Substitutions in a minibinder against bacterial glutaredoxin

The starting design was a 63-residue minibinder that laid two helices against a largely helical face of a bacterial glutaredoxin. All structures and outcomes described here were computed, not measured in an assay.

Target sequence: MSQAKIIIYTKNNCPYCVKAKHLLTMKNVAFEEIDTTGNDELRLKLVEMSGGRKTVPQIFINDVCYGGFDDIYKLDQEGKLDVLWDM

Starting design: PLEDLSEEQREAIRNLADFIPFLIDLERRLIARGKSREETIEFLEQVMEEYFEAGFGSKQPLN

Modelled complex:
Amino acid sequence: MSQAKIIIYTKNNCPYCVKAKHLLTMKNVAFEEIDTTGNDELRLKLVEMSGGRKTVPQIFINDVCYGGFDDIYKLDQEGKLDVLWDM
Amino acid sequence: PLEDLSEEQREAIRNLADFIPFLIDLERRLIARGKSREETIEFLEQVMEEYFEAGFGSKQPLN
Repeated sequence: MSQAKIIIYTKNNCPYCVKAKHLLTMKNVAFEEIDTTGNDELRLKLVEMSGGRKTVPQIFINDVCYGGFDDIYKLDQEGKLDVLWDM
Repeated sequence: PLEDLSEEQREAIRNLADFIPFLIDLERRLIARGKSREETIEFLEQVMEEYFEAGFGSKQPLN
């Protein structure tokens, strides 16, 4: 059974990025981390891809942006996060 | 009155206030999964160490 594609955009010195990665780890899902540190071009693309969000982390599940840590944590507390990786 | 705290200091306090409940939530999840006390302590210590290395209480804006 294949897993959903999960990508998290992060940077160095980012406590919320630490929290987001550990939340994903607790869900036993594999994810790809893309480091945006020092890459202004990538950061501008990330703002466009996320619909205007200007912070990290940004979590994409199957190419859909679900926002940052607070957003996915809220989904998880509502029981709505795990369904996103049911393919 | 807010001049007593910089925005950086206020963000640091806010981050600390958020961090403890997150650790408690992780502990509860590990217990629910049947992890041993040793496994739980090890995981939480790793989380705390990474948080400190990420600039505990520091804000790093995207821009």

On the binder's first helix, Phe22 rested against target Lys19, Phe69 and Tyr73, and Asp25 hydrogen-bonded to that tyrosine. Binder Leu26, Arg29, Leu30 and Arg33 gathered around target Met26. On the second helix, Phe43, Val47 and Glu50 met target His22, while Tyr51 and Ala54 lay against target Pro15. Binder loop residues Gln60 and Pro61 reached target Lys11. Each mutant was made from, and compared with, the best design so far, called the baseline.

1. The L26V+E50M mutant was predicted to be less able to bind the target. In the baseline, Leu26 on the first helix touched target Met26, and Glu50 on the second hydrogen-bonded to target His22. The mutant could not be placed reliably. Valine has less reach than leucine and methionine lacks the carboxylate, so either substitution may have cost a contact. Neither was kept.

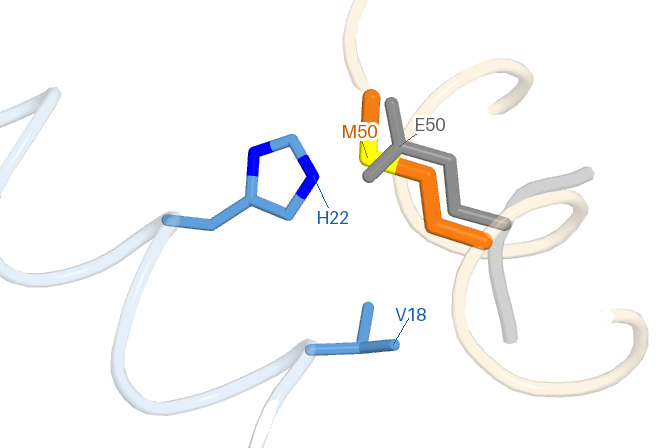
E50M overlaid on the baseline pose near target Val18 and His22, with the old side chain gray, the new one orange and target residues blue. In every panel, a dashed line is a polar contact in that particular model; the description keeps to bonds found in a majority of the models.

2. In the V47A+E50D mutant, predicted binding was stronger than in the baseline. On the second helix, Ala47 still touched target His22, as valine had. Asp50 preserved the hydrogen bond to that histidine and added contact with target Val18, while binder Arg33 gained contact with target Lys27. The shorter acid may have fitted more snugly, although the two effects could not be separated. Both substitutions were carried forward.

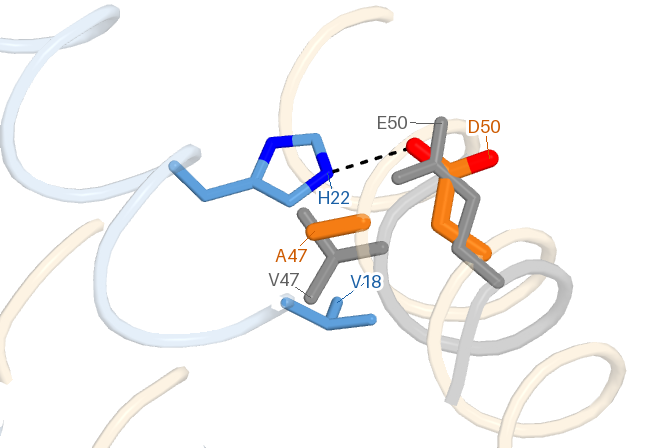
V47A+E50D beside target Val18 and His22.

3. With Y51F made, binding was expected to improve. Both rings at this second-helix position lay against target Pro15, and the only contact change was the loss of a hydrogen bond from binder Arg33 to the backbone of target Met26. The contacts therefore did not explain the gain, though a ring without a hydroxyl may better suit a nonpolar neighbor such as proline. Phe51 joined the baseline.

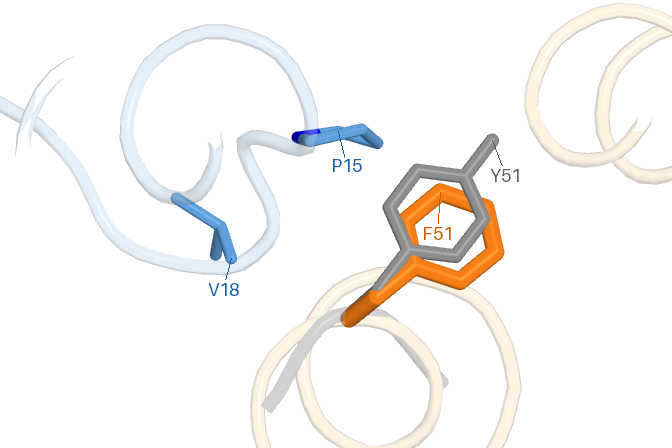
Y51F beside target Pro15 and Val18.

4. Carrying D18Q+L62Y, the binder was predicted to bind far worse than the baseline. Position 18 on the first helix only grazed target Tyr16 and Lys19 before and after, and loop position 62 had no consistent partner in either form. Removing a negative charge near the lysine may have mattered, but the contacts offered no clear explanation. The pair was dropped.

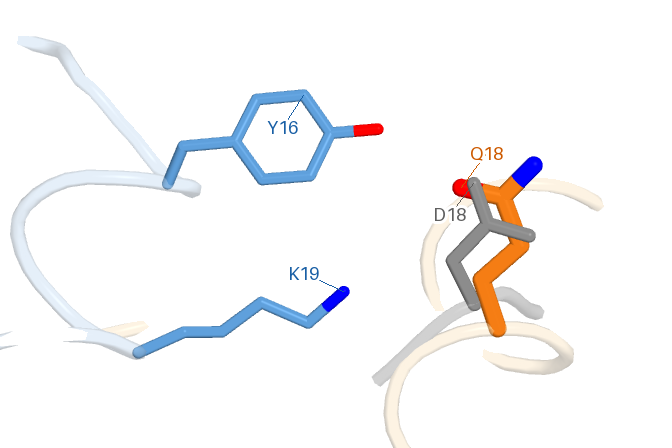
D18Q near target Tyr16 and Lys19.

5. When A47K was modeled, the complex was greatly destabilized. Ala47 on the second helix had sat against target His22, and with lysine there the binder had no dependable placement. A long, positively charged side chain was probably hard to bury against the histidine, particularly with target Lys19 nearby. Alanine was retained.

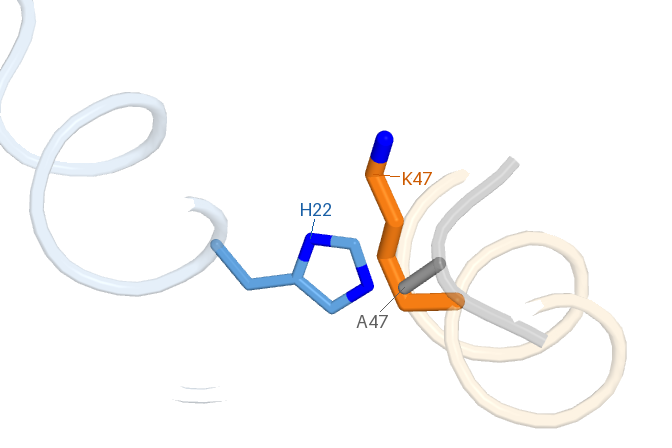
A47K next to target His22.

6. Relative to the baseline, F43L weakened the predicted association. Phe43 on the second helix had spanned target His22, Thr25 and Met26, whereas leucine made no lasting contact. Binder Phe22 also exchanged its contact with target Leu23 for one with His22. Hydrophobicity alone was apparently insufficient here without the reach and broad face of the ring. Phe43 stayed.

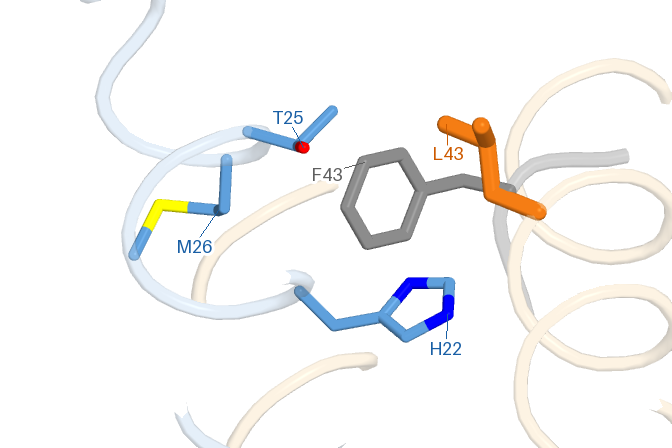
F43L with target His22, Thr25 and Met26.

7. F22D+A47Q was predicted to leave the binder far less able to bind. Phe22 on the first helix had nestled among target Lys19, Leu23, Phe69 and Tyr73, and Ala47 had touched target His22. No trustworthy arrangement emerged for the mutant. A carboxylate would be costly to bury in the ring's largely nonpolar site, although the polar glutamine may also have contributed. Both substitutions were discarded.

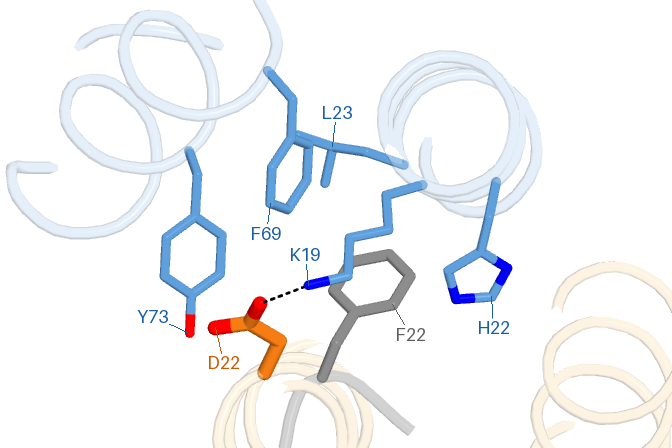
F22D among target Lys19, His22, Leu23, Phe69 and Tyr73.

8. In the R33L+Q46F mutant, computed binding was far weaker than in the baseline. Arg33 on the first helix had touched target Met26 and Lys27, and leucine kept only Met26. On the second helix, Phe46 leaned on target His22, which glutamine had merely brushed. Binder Asp18 gained a salt bridge to target Lys19, while Ala54 lost target Asn13. These mixed changes did not account for so large a decline, and the baseline stood.

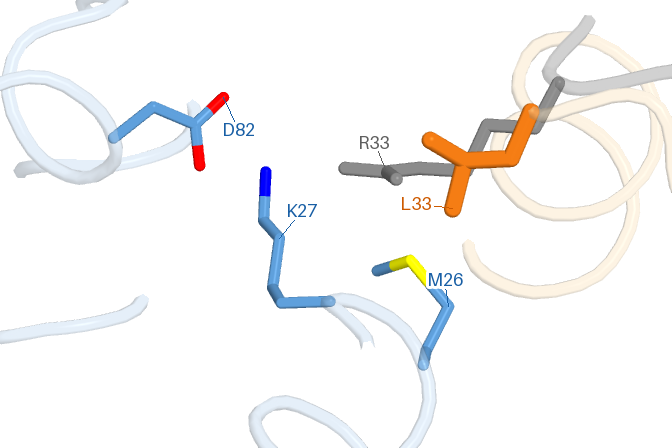
R33L with target Met26, Lys27 and Asp82.

9. With F22Q+R33T made, binding was expected to be severely compromised. These first-helix substitutions removed the ring that met target Lys19, Leu23, Phe69 and Tyr73 and shortened the side chain that reached target Met26 and Lys27. The mutant's position on the target was uncertain. Lost aromatic packing was a plausible cause, but it could not be distinguished from the effect of threonine. Neither substitution was adopted.

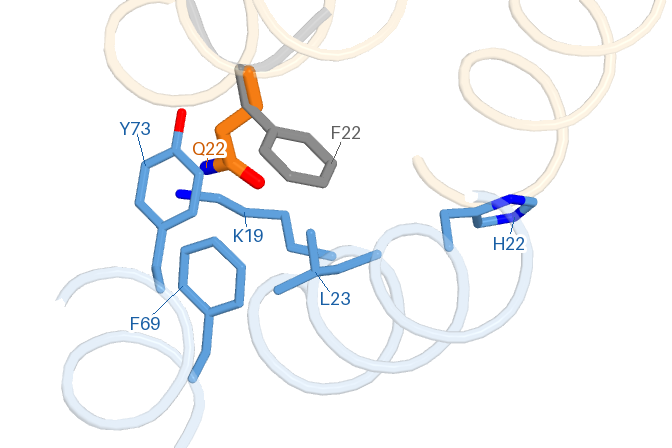
F22Q overlaid on the baseline pose, with target Lys19, His22, Leu23, Phe69 and Tyr73.

10. Carrying L30F+A54Q, the binder was predicted to bind worse than the baseline. Phe30 on the first helix touched target Met26, as leucine had. Ala54 on the second had fitted against target loop residues Asn13 and Cys14; glutamine instead hydrogen-bonded to the Asn13 backbone and touched target Val18. The new bond may not have repaid the cost of extra bulk at one or both sites. The pair was set aside.

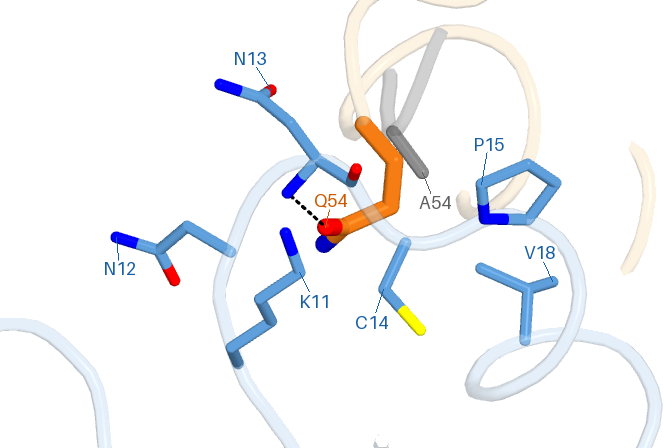
A54Q with target Lys11, Asn12, Asn13, Cys14, Pro15 and Val18.

11. When A47F+E53R was modeled, the stability of the complex was essentially unaffected. On the second helix, Phe47 reached target Val18 and Lys19 in addition to His22, while position 53 still only skimmed target Asn13. Binder Arg33, Phe51 and Ala54 gained contacts with the target's Met26 backbone, Lys19 and Pro15, respectively, but binder Phe19 lost Lys19. Position 47 seemed to have room for a large nonpolar group, though the pair brought no net benefit and was not kept.

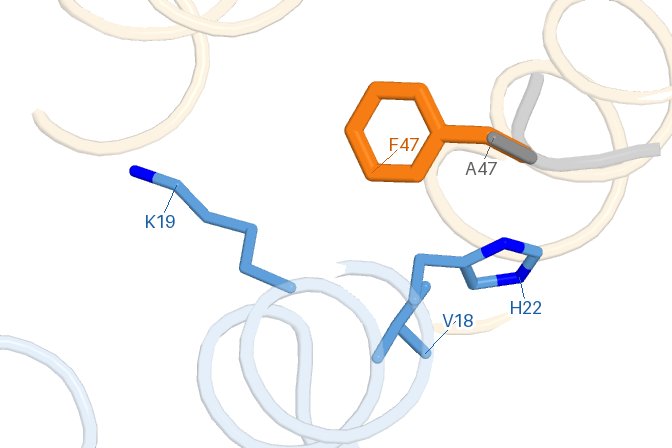
A47F with target Val18, Lys19 and His22.

12. Relative to the baseline, L30F+L62N weakened the predicted association. Phe30 again preserved the contact with target Met26, and loop residue Asn62 came marginally within reach of target Tyr16, where leucine had no regular partner. Binder Arg33 regained its hydrogen bond to the Met26 backbone. The contacts did not explain the decline. Both Phe30 mutants fared worse, hinting that leucine fitted better, but neither isolated that substitution. The baseline was unchanged.

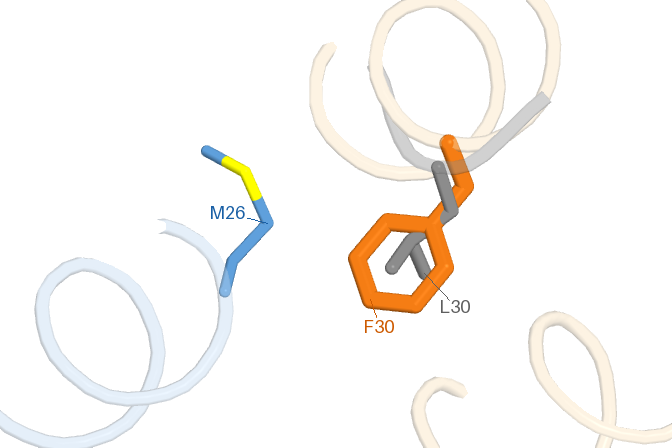
L30F next to target Met26.

13. The F43D+A47T mutant was predicted to be far less able to bind the target. Both second-helix residues had contacted target His22, with Phe43 also covering target Thr25 and Met26, and the mutant had no well-defined binding mode. As with leucine at position 43, losing the ring probably removed useful packing, here perhaps compounded by the charge or by the threonine. Both substitutions were dropped.

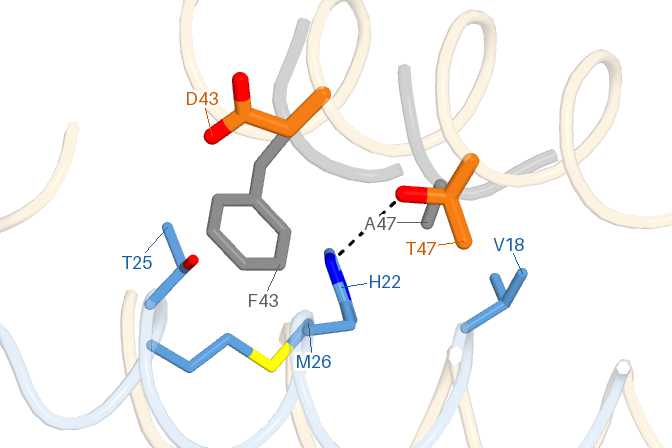
F43D+A47T with target Val18, His22, Thr25 and Met26.

14. In the R29Q+R33Q mutant, computed binding was stronger than in the baseline. Both first-helix arginines had placed positive charge near target Lys27, although Arg29 also formed a salt bridge with target Asp76. Gln29 stayed against target Met26 and hydrogen-bonded to Lys27 and Asp76, while Gln33 hydrogen-bonded to the Met26 backbone and target Asn28. Elsewhere, binder Ala54 gained target Pro15, and binder Asp25 came near the similarly charged Asp76. Neutral amides, which both donate and accept hydrogen bonds, probably suited this patch of mixed charge by relieving repulsion from the lysine. Both were carried forward.

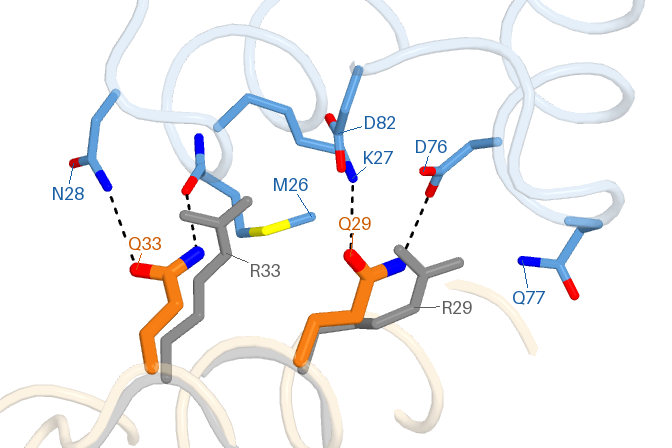
R29Q+R33Q with target Met26, Lys27, Asn28, Asp76, Gln77 and Asp82.

15. With F22I+A47Q made, binding was expected to suffer greatly. Binder Phe22 had contacted target Lys19, Leu23, Phe69 and Tyr73, and Ala47 had contacted target His22, but the mutant could not be positioned with confidence. Branched isoleucine may have been a poor replacement for a flat ring beside the target's aromatic residues. However, Gln47 was also present in mutant 7 and could have contributed to both declines. The baseline was retained.

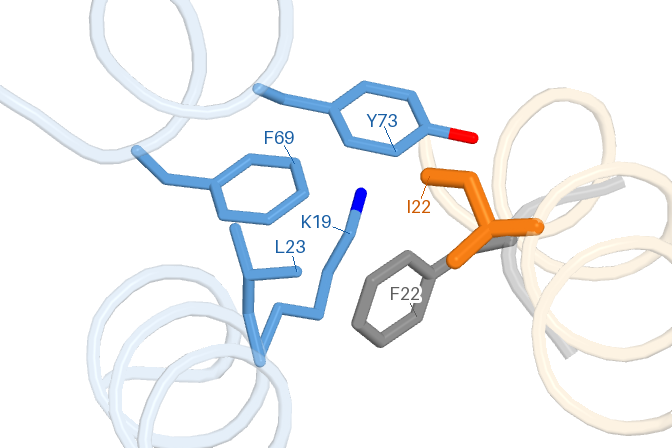
F22I overlaid on the baseline pose, with target Lys19, Leu23, Phe69 and Tyr73.

16. Carrying N15M+A47L, the binder was predicted to bind better than the baseline. On the first helix, position 15 traded a hydrogen bond to target Tyr16 for nonpolar contact with target Pro15. Leu47 remained against target His22, and binder Phe22 lost touch with target Leu23. Either new side chain may have buried more nonpolar surface, so the gain could not be assigned to one alone. Both were kept.

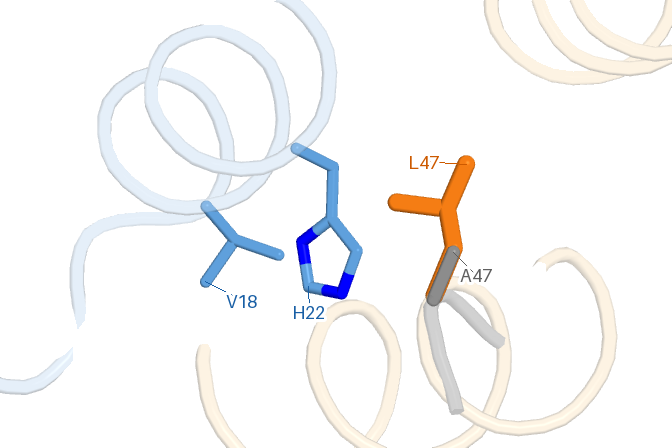
A47L beside target Val18 and His22.

Mutant 16 was the best design overall. It differed from the start by N15M+R29Q+R33Q+V47L+E50D+Y51F and was predicted to bind far better, with a confidently modeled interface.

Final design: PLEDLSEEQREAIRMLADFIPFLIDLERQLIAQGKSREETIEFLEQLMEDFFEAGFGSKQPLN

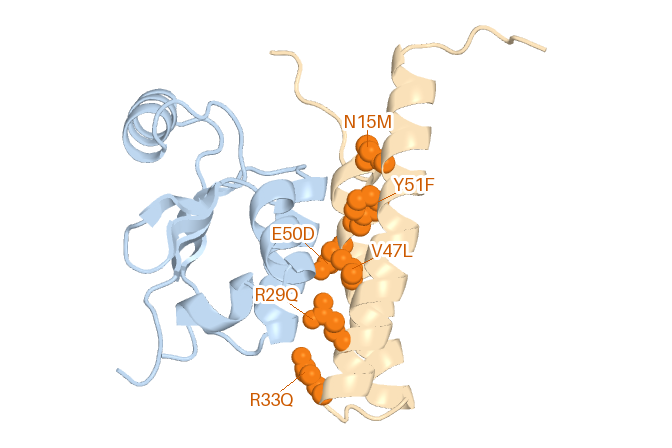
The final complex, with the target pale blue, the binder pale orange and side chains that differ from the start as orange spheres.

For this target, the predictions favored an interface built on aromatic binder residues: Phe22 against target Lys19, Phe69 and Tyr73, Phe43 across target His22, Thr25 and Met26, and Phe51 on target Pro15. Single substitutions supported phenylalanine at 43 and 51, whereas the case for 22 rested on double mutants. Around these rings, the favored design had Leu26 and Leu30 on target Met26, Leu47 on target His22, Met15 on target Pro15 and a small Ala54 against the adjoining target loop. Its polar contacts included Asp50 to target His22, Asp25 to target Tyr73, and neutral glutamines at 29 and 33 in place of arginines near target Lys27.

The predictions disfavored removing the ring at binder position 22 or 43 and placing lysine at 47, where nonpolar residues of several sizes were accommodated. Less certainly, because the substitutions came in pairs, they also argued against neutral polar residues at 47, extra bulk at 30 or 54, and loss of the acid at 18 or 50.